# Substitutions in a nanobody against a TNase-like domain

The target is a TNase-like domain-containing protein from the Cyanobacteriota/Melainabacteria group, possibly just one domain of it. The binder is a nanobody (VHH) of 113 residues.

Target sequence: MKKFLIIVLTMFLNLSAFASERVQVTLSRIYDGDTIEVINEQNVKENIRLIGIDCFETKEIHRAYTQAYKNKMSIEEVTAKGVQQKKALVKLFETNNKKHLYLLRQGKDAYGRTLGIIYLGRLNINQYMLKSGNAMEYVYIKQ

Starting binder: DVQLQASGGGSVQAGGSLRLSCVASQNINDFLFMGWYRQVPGSQRERVALIYDDVTLYAGSVEGRFTISRDNAKNSIYLQMNNLKPEDSAVYYCRAYDDNDYWGQGTQVTVSS

The site combines a helical face, from V83 to T95, with strand residues T26 to Y31 and I39 and loop residues such as K59 and N97. The helical face presents the lysines K86, K87 and K91, hydrophobic V90 and F93, and acidic E94. The binder's CDR2 lies against the lysines, while CDR1 and CDR3 reach the strand and the region around E94. Numbering is sequential along each chain and follows no antibody scheme.

All structures and effects on binding are computed, not measured. Each step modifies the running best, initially the starting binder, and is compared with it.

Step 1. The substitutions are L to W at position 32, Y to V at 52 and D to P at 54. In brief, the prediction is far worse. Beforehand, binder L32 rests on target L27, Y52 contacts target I30, K86 and V90, and D54 forms a salt bridge with target K86. The variant has no reliable pose. Proline removes a charge and may distort CDR2, but its share of the loss is unknown.

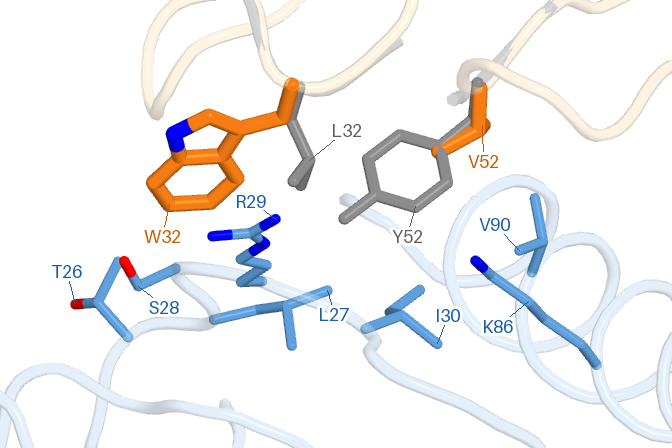
L to W at 32 and Y to V at 52 are overlaid on the earlier pose, with old side chains gray, new ones orange and target residues, including L27, I30 and V90, blue. Each close-up shows one of several predicted models, with close polar atoms joined by dashes; the discussion ignores those that don't recur across predictions.

Step 2. With Y to A at position 52 and L to I at 57, predicted affinity improves. Alanine gives up tyrosine's contacts with target I30 and K86, including a hydrogen bond to the I30 backbone, but still touches V90. Isoleucine keeps target K87 and K91 and adds V90. Elsewhere, binder D54 gains a salt bridge to target K59, and binder D101 a hydrogen bond to target N97, suggesting that the nanobody settles more snugly. This variant becomes the running best.

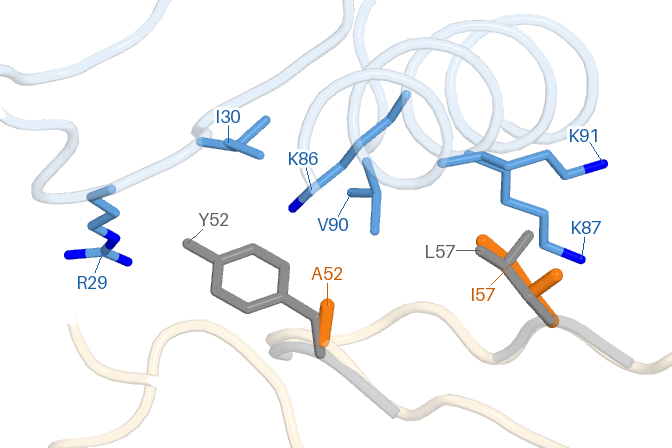
Y to A at 52 and L to I at 57 appear with target I30, K87, V90 and K91.

Step 3. The computed outcome of A to D at position 52, I to L at 57 and D to S at 99 is a loss. Binder D52 forms a salt bridge with target K86, and S99 trades packing on target T26 for a hydrogen bond to the L27 backbone. However, neither 52 nor 57 now touches target V90, and leucine keeps only K91. The new polar contacts may not repay the lost packing.

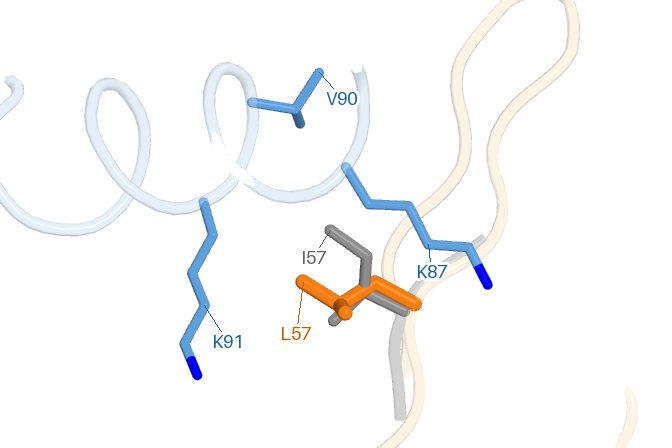
I to L at 57 is shown beside target K87, V90 and K91.

Step 4. The mutant with F to N at position 33 and Y to S at 97 looks like a large setback in the prediction. In the running best, F33 lies against target E94, while Y97 packs against target N97 and hydrogen-bonds to its backbone. The variant cannot be placed with confidence, perhaps because small polar groups cannot fill the space the rings leave.

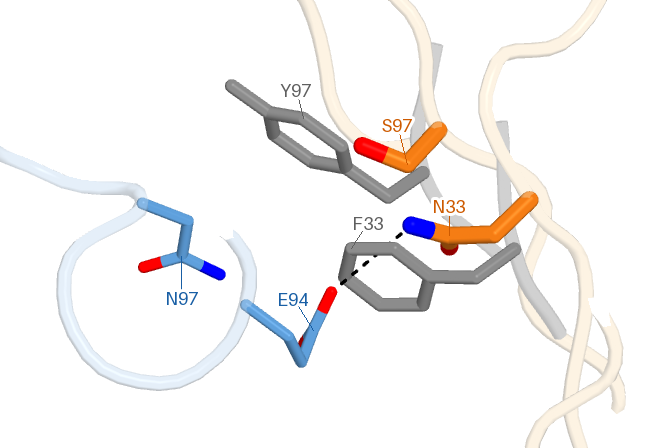
F to N at 33 and Y to S at 97 appear with target E94 and N97.

Step 5. For Y to E at position 97 and D to E at 101, the short verdict is far worse predicted binding. Both positions leave target N97, and 101 also loses its salt bridge to target K98. The binder adopts a different pose, in which its E97 hydrogen-bonds to target S20 and its E101 only grazes target F18 to S20. Extra negative charge near target E94 may disfavor the original site.

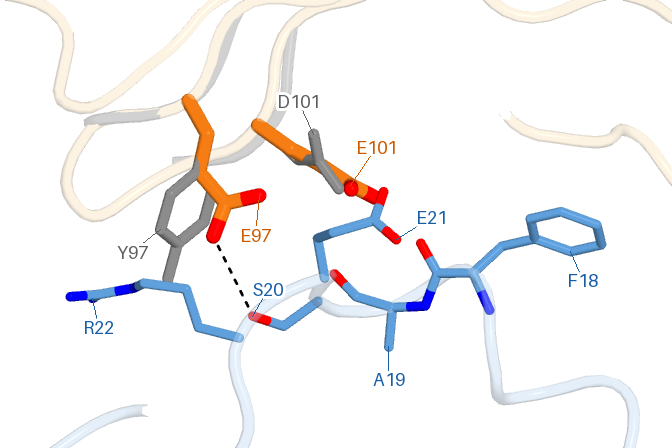
Y to E at 97 and D to E at 101 are drawn near target F18 to R22, with the old binder overlaid on the new pose.

Step 6. With D to Y at position 54, V to D at 55 and T to W at 56, modelled affinity declines sharply. This stretch of CDR2 ordinarily engages the target's lysines: D54 pairs with K59 and K86, V55 packs against K86 and K87, and the backbone at 56 hydrogen-bonds to K87. No dependable pose emerges, so the three effects cannot be separated.

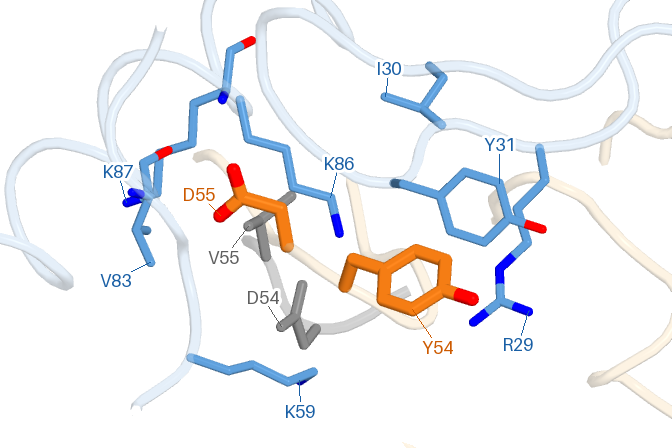
D to Y at 54 and V to D at 55 are overlaid on the earlier pose near target K59, K86 and K87.

Step 7. The predicted result of L to I at position 32, L to G at 50 and I to N at 57 is a heavy loss. Binder L32 previously touches target L27 and S28, and L50 touches target E94. The variant's placement is uncertain. Asparagine is plausibly a poor substitute for isoleucine against target V90 and the hydrocarbon stems of K87 and K91.

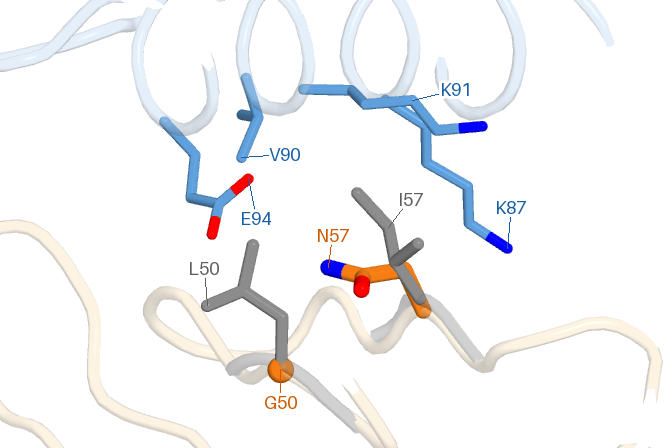
L to G at 50 and I to N at 57 are overlaid on the earlier pose beside target K87, V90, K91 and E94.

Step 8. The mutant with F to L at position 33 and T to Q at 56 looks, as modelled, like a long stride backward. Yet L33 still touches target E94, and Q56 keeps the backbone hydrogen bond to target K87. Binder L32 merely exchanges target S28 for R29. These contacts do not explain so large a loss.

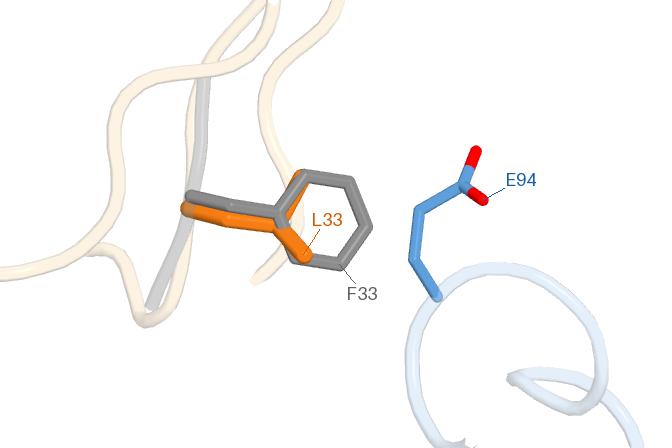
F to L at 33 is shown with target E94.

Step 9. Summed up, F to H at position 33, A to R at 52 and I to R at 57 are predicted to be much worse. The original residues pack along the target helix at K87, V90, K91 and E94, and the variant finds no convincing pose. The arginines probably crowd target V90 and bring positive charge to a face already rich in lysine.

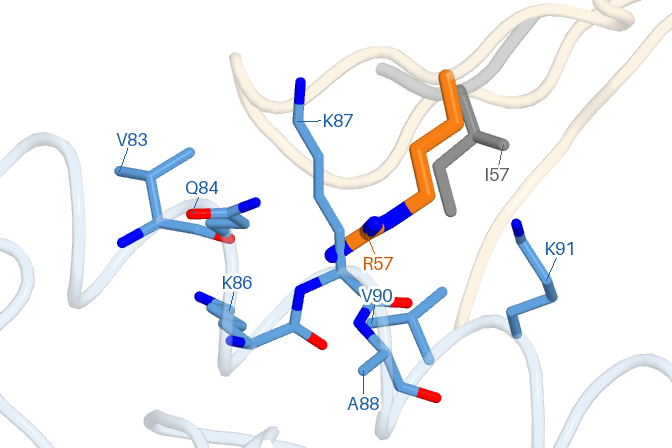
I to R at 57 is overlaid on the earlier pose near target K87, V90 and K91.

Step 10. For the variant with V to A at position 55 and D to N at 99, expected affinity declines. Valine packs against target K86 and K87, whereas alanine hardly reaches K87. Binder N99 keeps target T26 and adds a hydrogen bond to the L27 backbone, so lost packing at 55 seems the likelier cause.

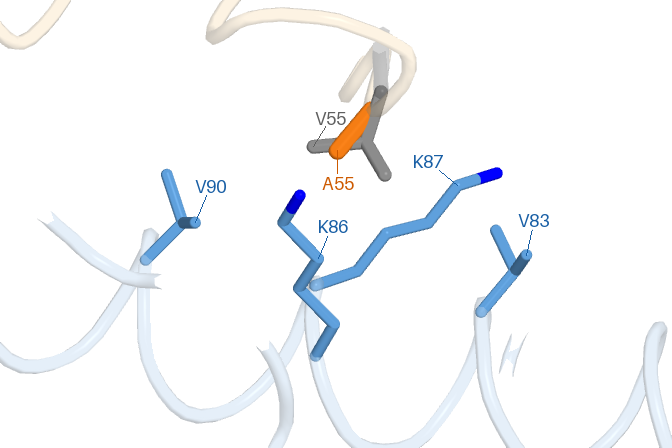
V to A at 55 appears with target V83, K86, K87 and V90.

Step 11. The computed effect of F to R at position 33, D to F at 53 and T to W at 56 on target engagement is a large loss. No trustworthy pose remains. Phenylalanine cannot reproduce the salt bridge from binder D53 to target K86. Arginine could in principle pair with target E94, which binder F33 touches, but evidently does not rescue this combination.

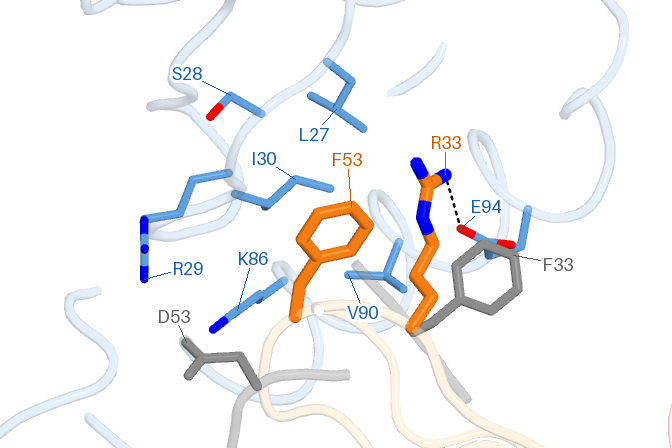
F to R at 33 and D to F at 53 are drawn with target R29, K86, V90 and E94.

Step 12. The mutant with T to W at position 56 and D to N at 101 looks like a severe predicted setback. Its pose is unresolved. Asparagine lacks the charge that binder D101 offers target K98. Binder T56 bonds to target K87 through its backbone, so any harm from tryptophan may be indirect, perhaps through loop shape.

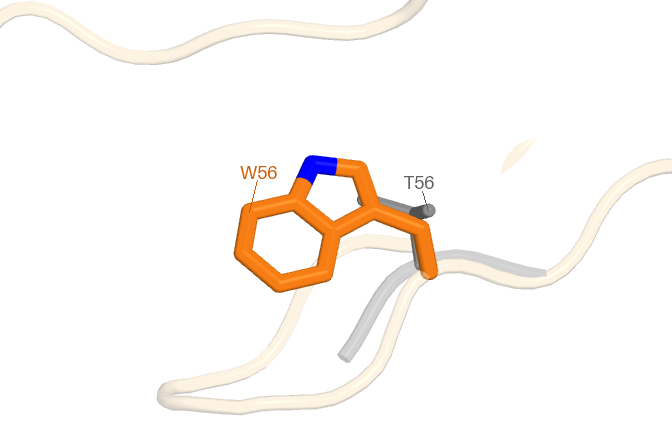
T to W at 56 is overlaid on the earlier pose, with no target residue close enough to draw.

Step 13. In a word, the prediction for L to W at position 32, T to N at 56 and Y to L at 97 is better. Binder W32 keeps target L27, hydrogen-bonds to its backbone and reaches N97. Binder N56 preserves the backbone bond to target K87. Leucine loses tyrosine's hydrogen bond but packs against target E94 as well as N97. Binder F33 gains target I30, V90 and F93, although binder D99 leaves target T26. Broader hydrophobic packing may explain the gain, and tryptophan at 32, also present in step 1, is evidently acceptable in this company. This variant becomes the running best.

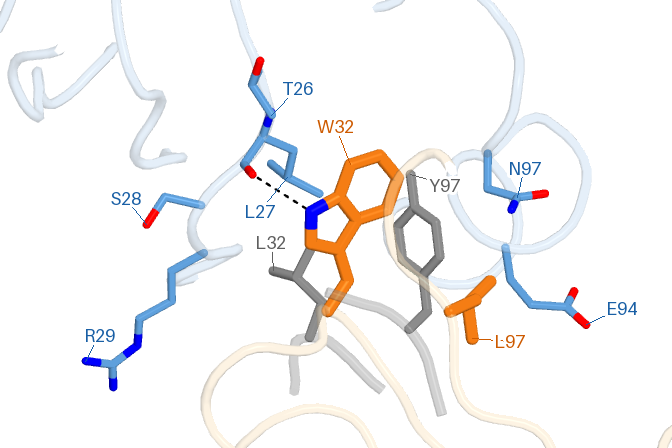
L to W at 32 and Y to L at 97 appear with target L27, S28, E94 and N97.

Step 14. With F to H at position 33, D to E at 53 and D to Y at 101, predicted affinity falls steeply. The variant cannot be positioned reliably. Histidine may be too polar for target I30, V90 and F93. Glutamate keeps the charge but may misalign the salt bridges to target R29 and K86, and tyrosine cannot form the one to target K98.

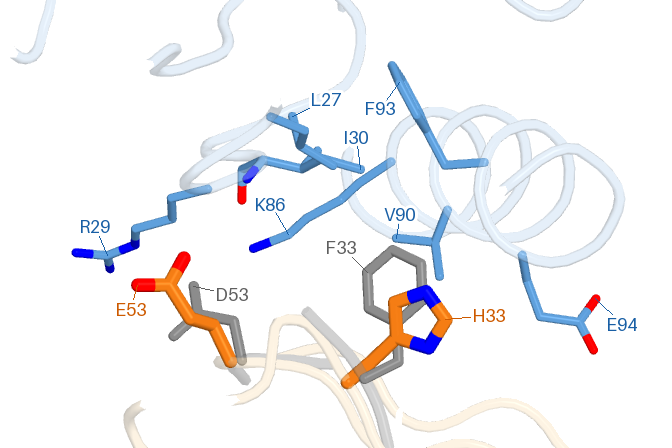
F to H at 33 and D to E at 53 are overlaid on the earlier pose near target R29, K86, V90 and F93.

Step 15. The modelled outcome of F to Y at position 31, L to G at 50 and D to Q at 99 is an improvement. Binder D99 only brushes target N97 and K98, whereas Q99 packs against target T26 and I39 and hydrogen-bonds to the L27 backbone. Position 31 has no steady contact before or after, and G50 gives up leucine's contact with target E94. Binder W32 shifts onto target I30, F93 and E94, losing its L27 hydrogen bond and N97 contact, while binder F33 leaves target I30. Serine and asparagine at 99 make the same backbone bond in poorer variants, so glutamine's reach or the repacked tryptophan may matter more. This variant becomes the running best.

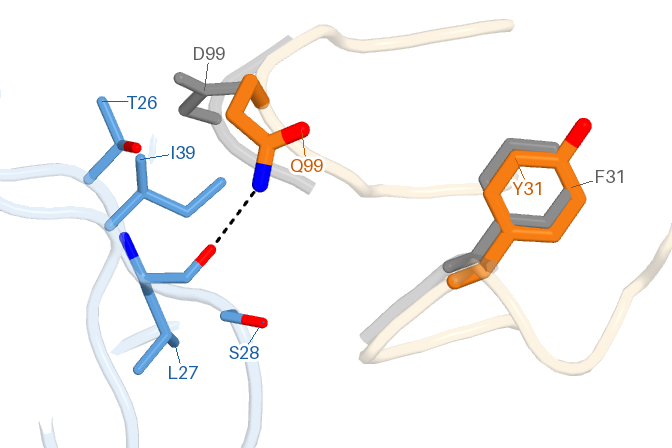
F to Y at 31 and D to Q at 99 are drawn near target T26, L27 and I39, with the old binder overlaid on the new pose.

Step 16. The mutant with V to K at position 55, L to R at 97 and D to S at 101 looks far weaker in the prediction. It has no well-defined pose. Lysine may be repelled by target K86 and K87, where valine packs. Arginine replaces a compact contact with target E94 and N97, and serine may be too short to keep aspartate's hydrogen bond to target N97.

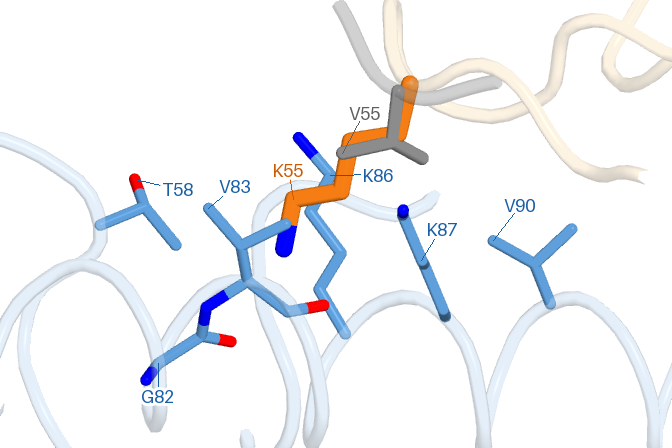
V to K at 55 is overlaid on the earlier pose beside target V83, K86 and K87.

The best design overall comes from step 15 and is predicted to bind far better than the start. It carries the substitutions of steps 2, 13 and 15, giving Y31, W32, G50, A52, N56, I57, L97 and Q99.

Final binder: DVQLQASGGGSVQAGGSLRLSCVASQNINDYWFMGWYRQVPGSQRERVAGIADDVNIYAGSVEGRFTISRDNAKNSIYLQMNNLKPEDSAVYYCRALDQNDYWGQGTQVTVSS

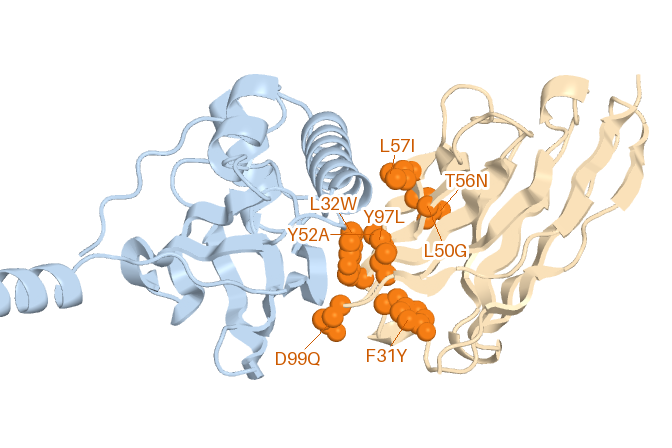
The final complex shows the target in pale blue and the binder in pale orange, with side chains that differ from the start as orange spheres.

The predictions favor a hydrophobic center with polar partners around it, although no substitution is tested alone and each preference is an inference. In CDR1 they favor W32 and F33, which together cover target L27, I30, V90 and F93. Every variant replacing F33 fares far worse. In CDR2 they favor a small A52 against target V90, branched V55 and I57 along the lysine stems, and acidic D53 and D54 facing target R29, K59 and K86. In CDR3 they favor leucine at 97 against target E94 and N97, a long neutral amide at 99 reaching the strands, and aspartate at 101 bonding to target N97. Binder Y37, R47 and R95 supply polar partners for target E94 and are never varied.

The combinations the predictions disfavor put positive charge beside the target's lysines, remove the CDR2 aspartates, replace binder D101, thin the packing at 55 or 57, or place tryptophan or glutamine at 56. An added hydrogen bond or salt bridge does not appear to compensate for packing lost along the helix.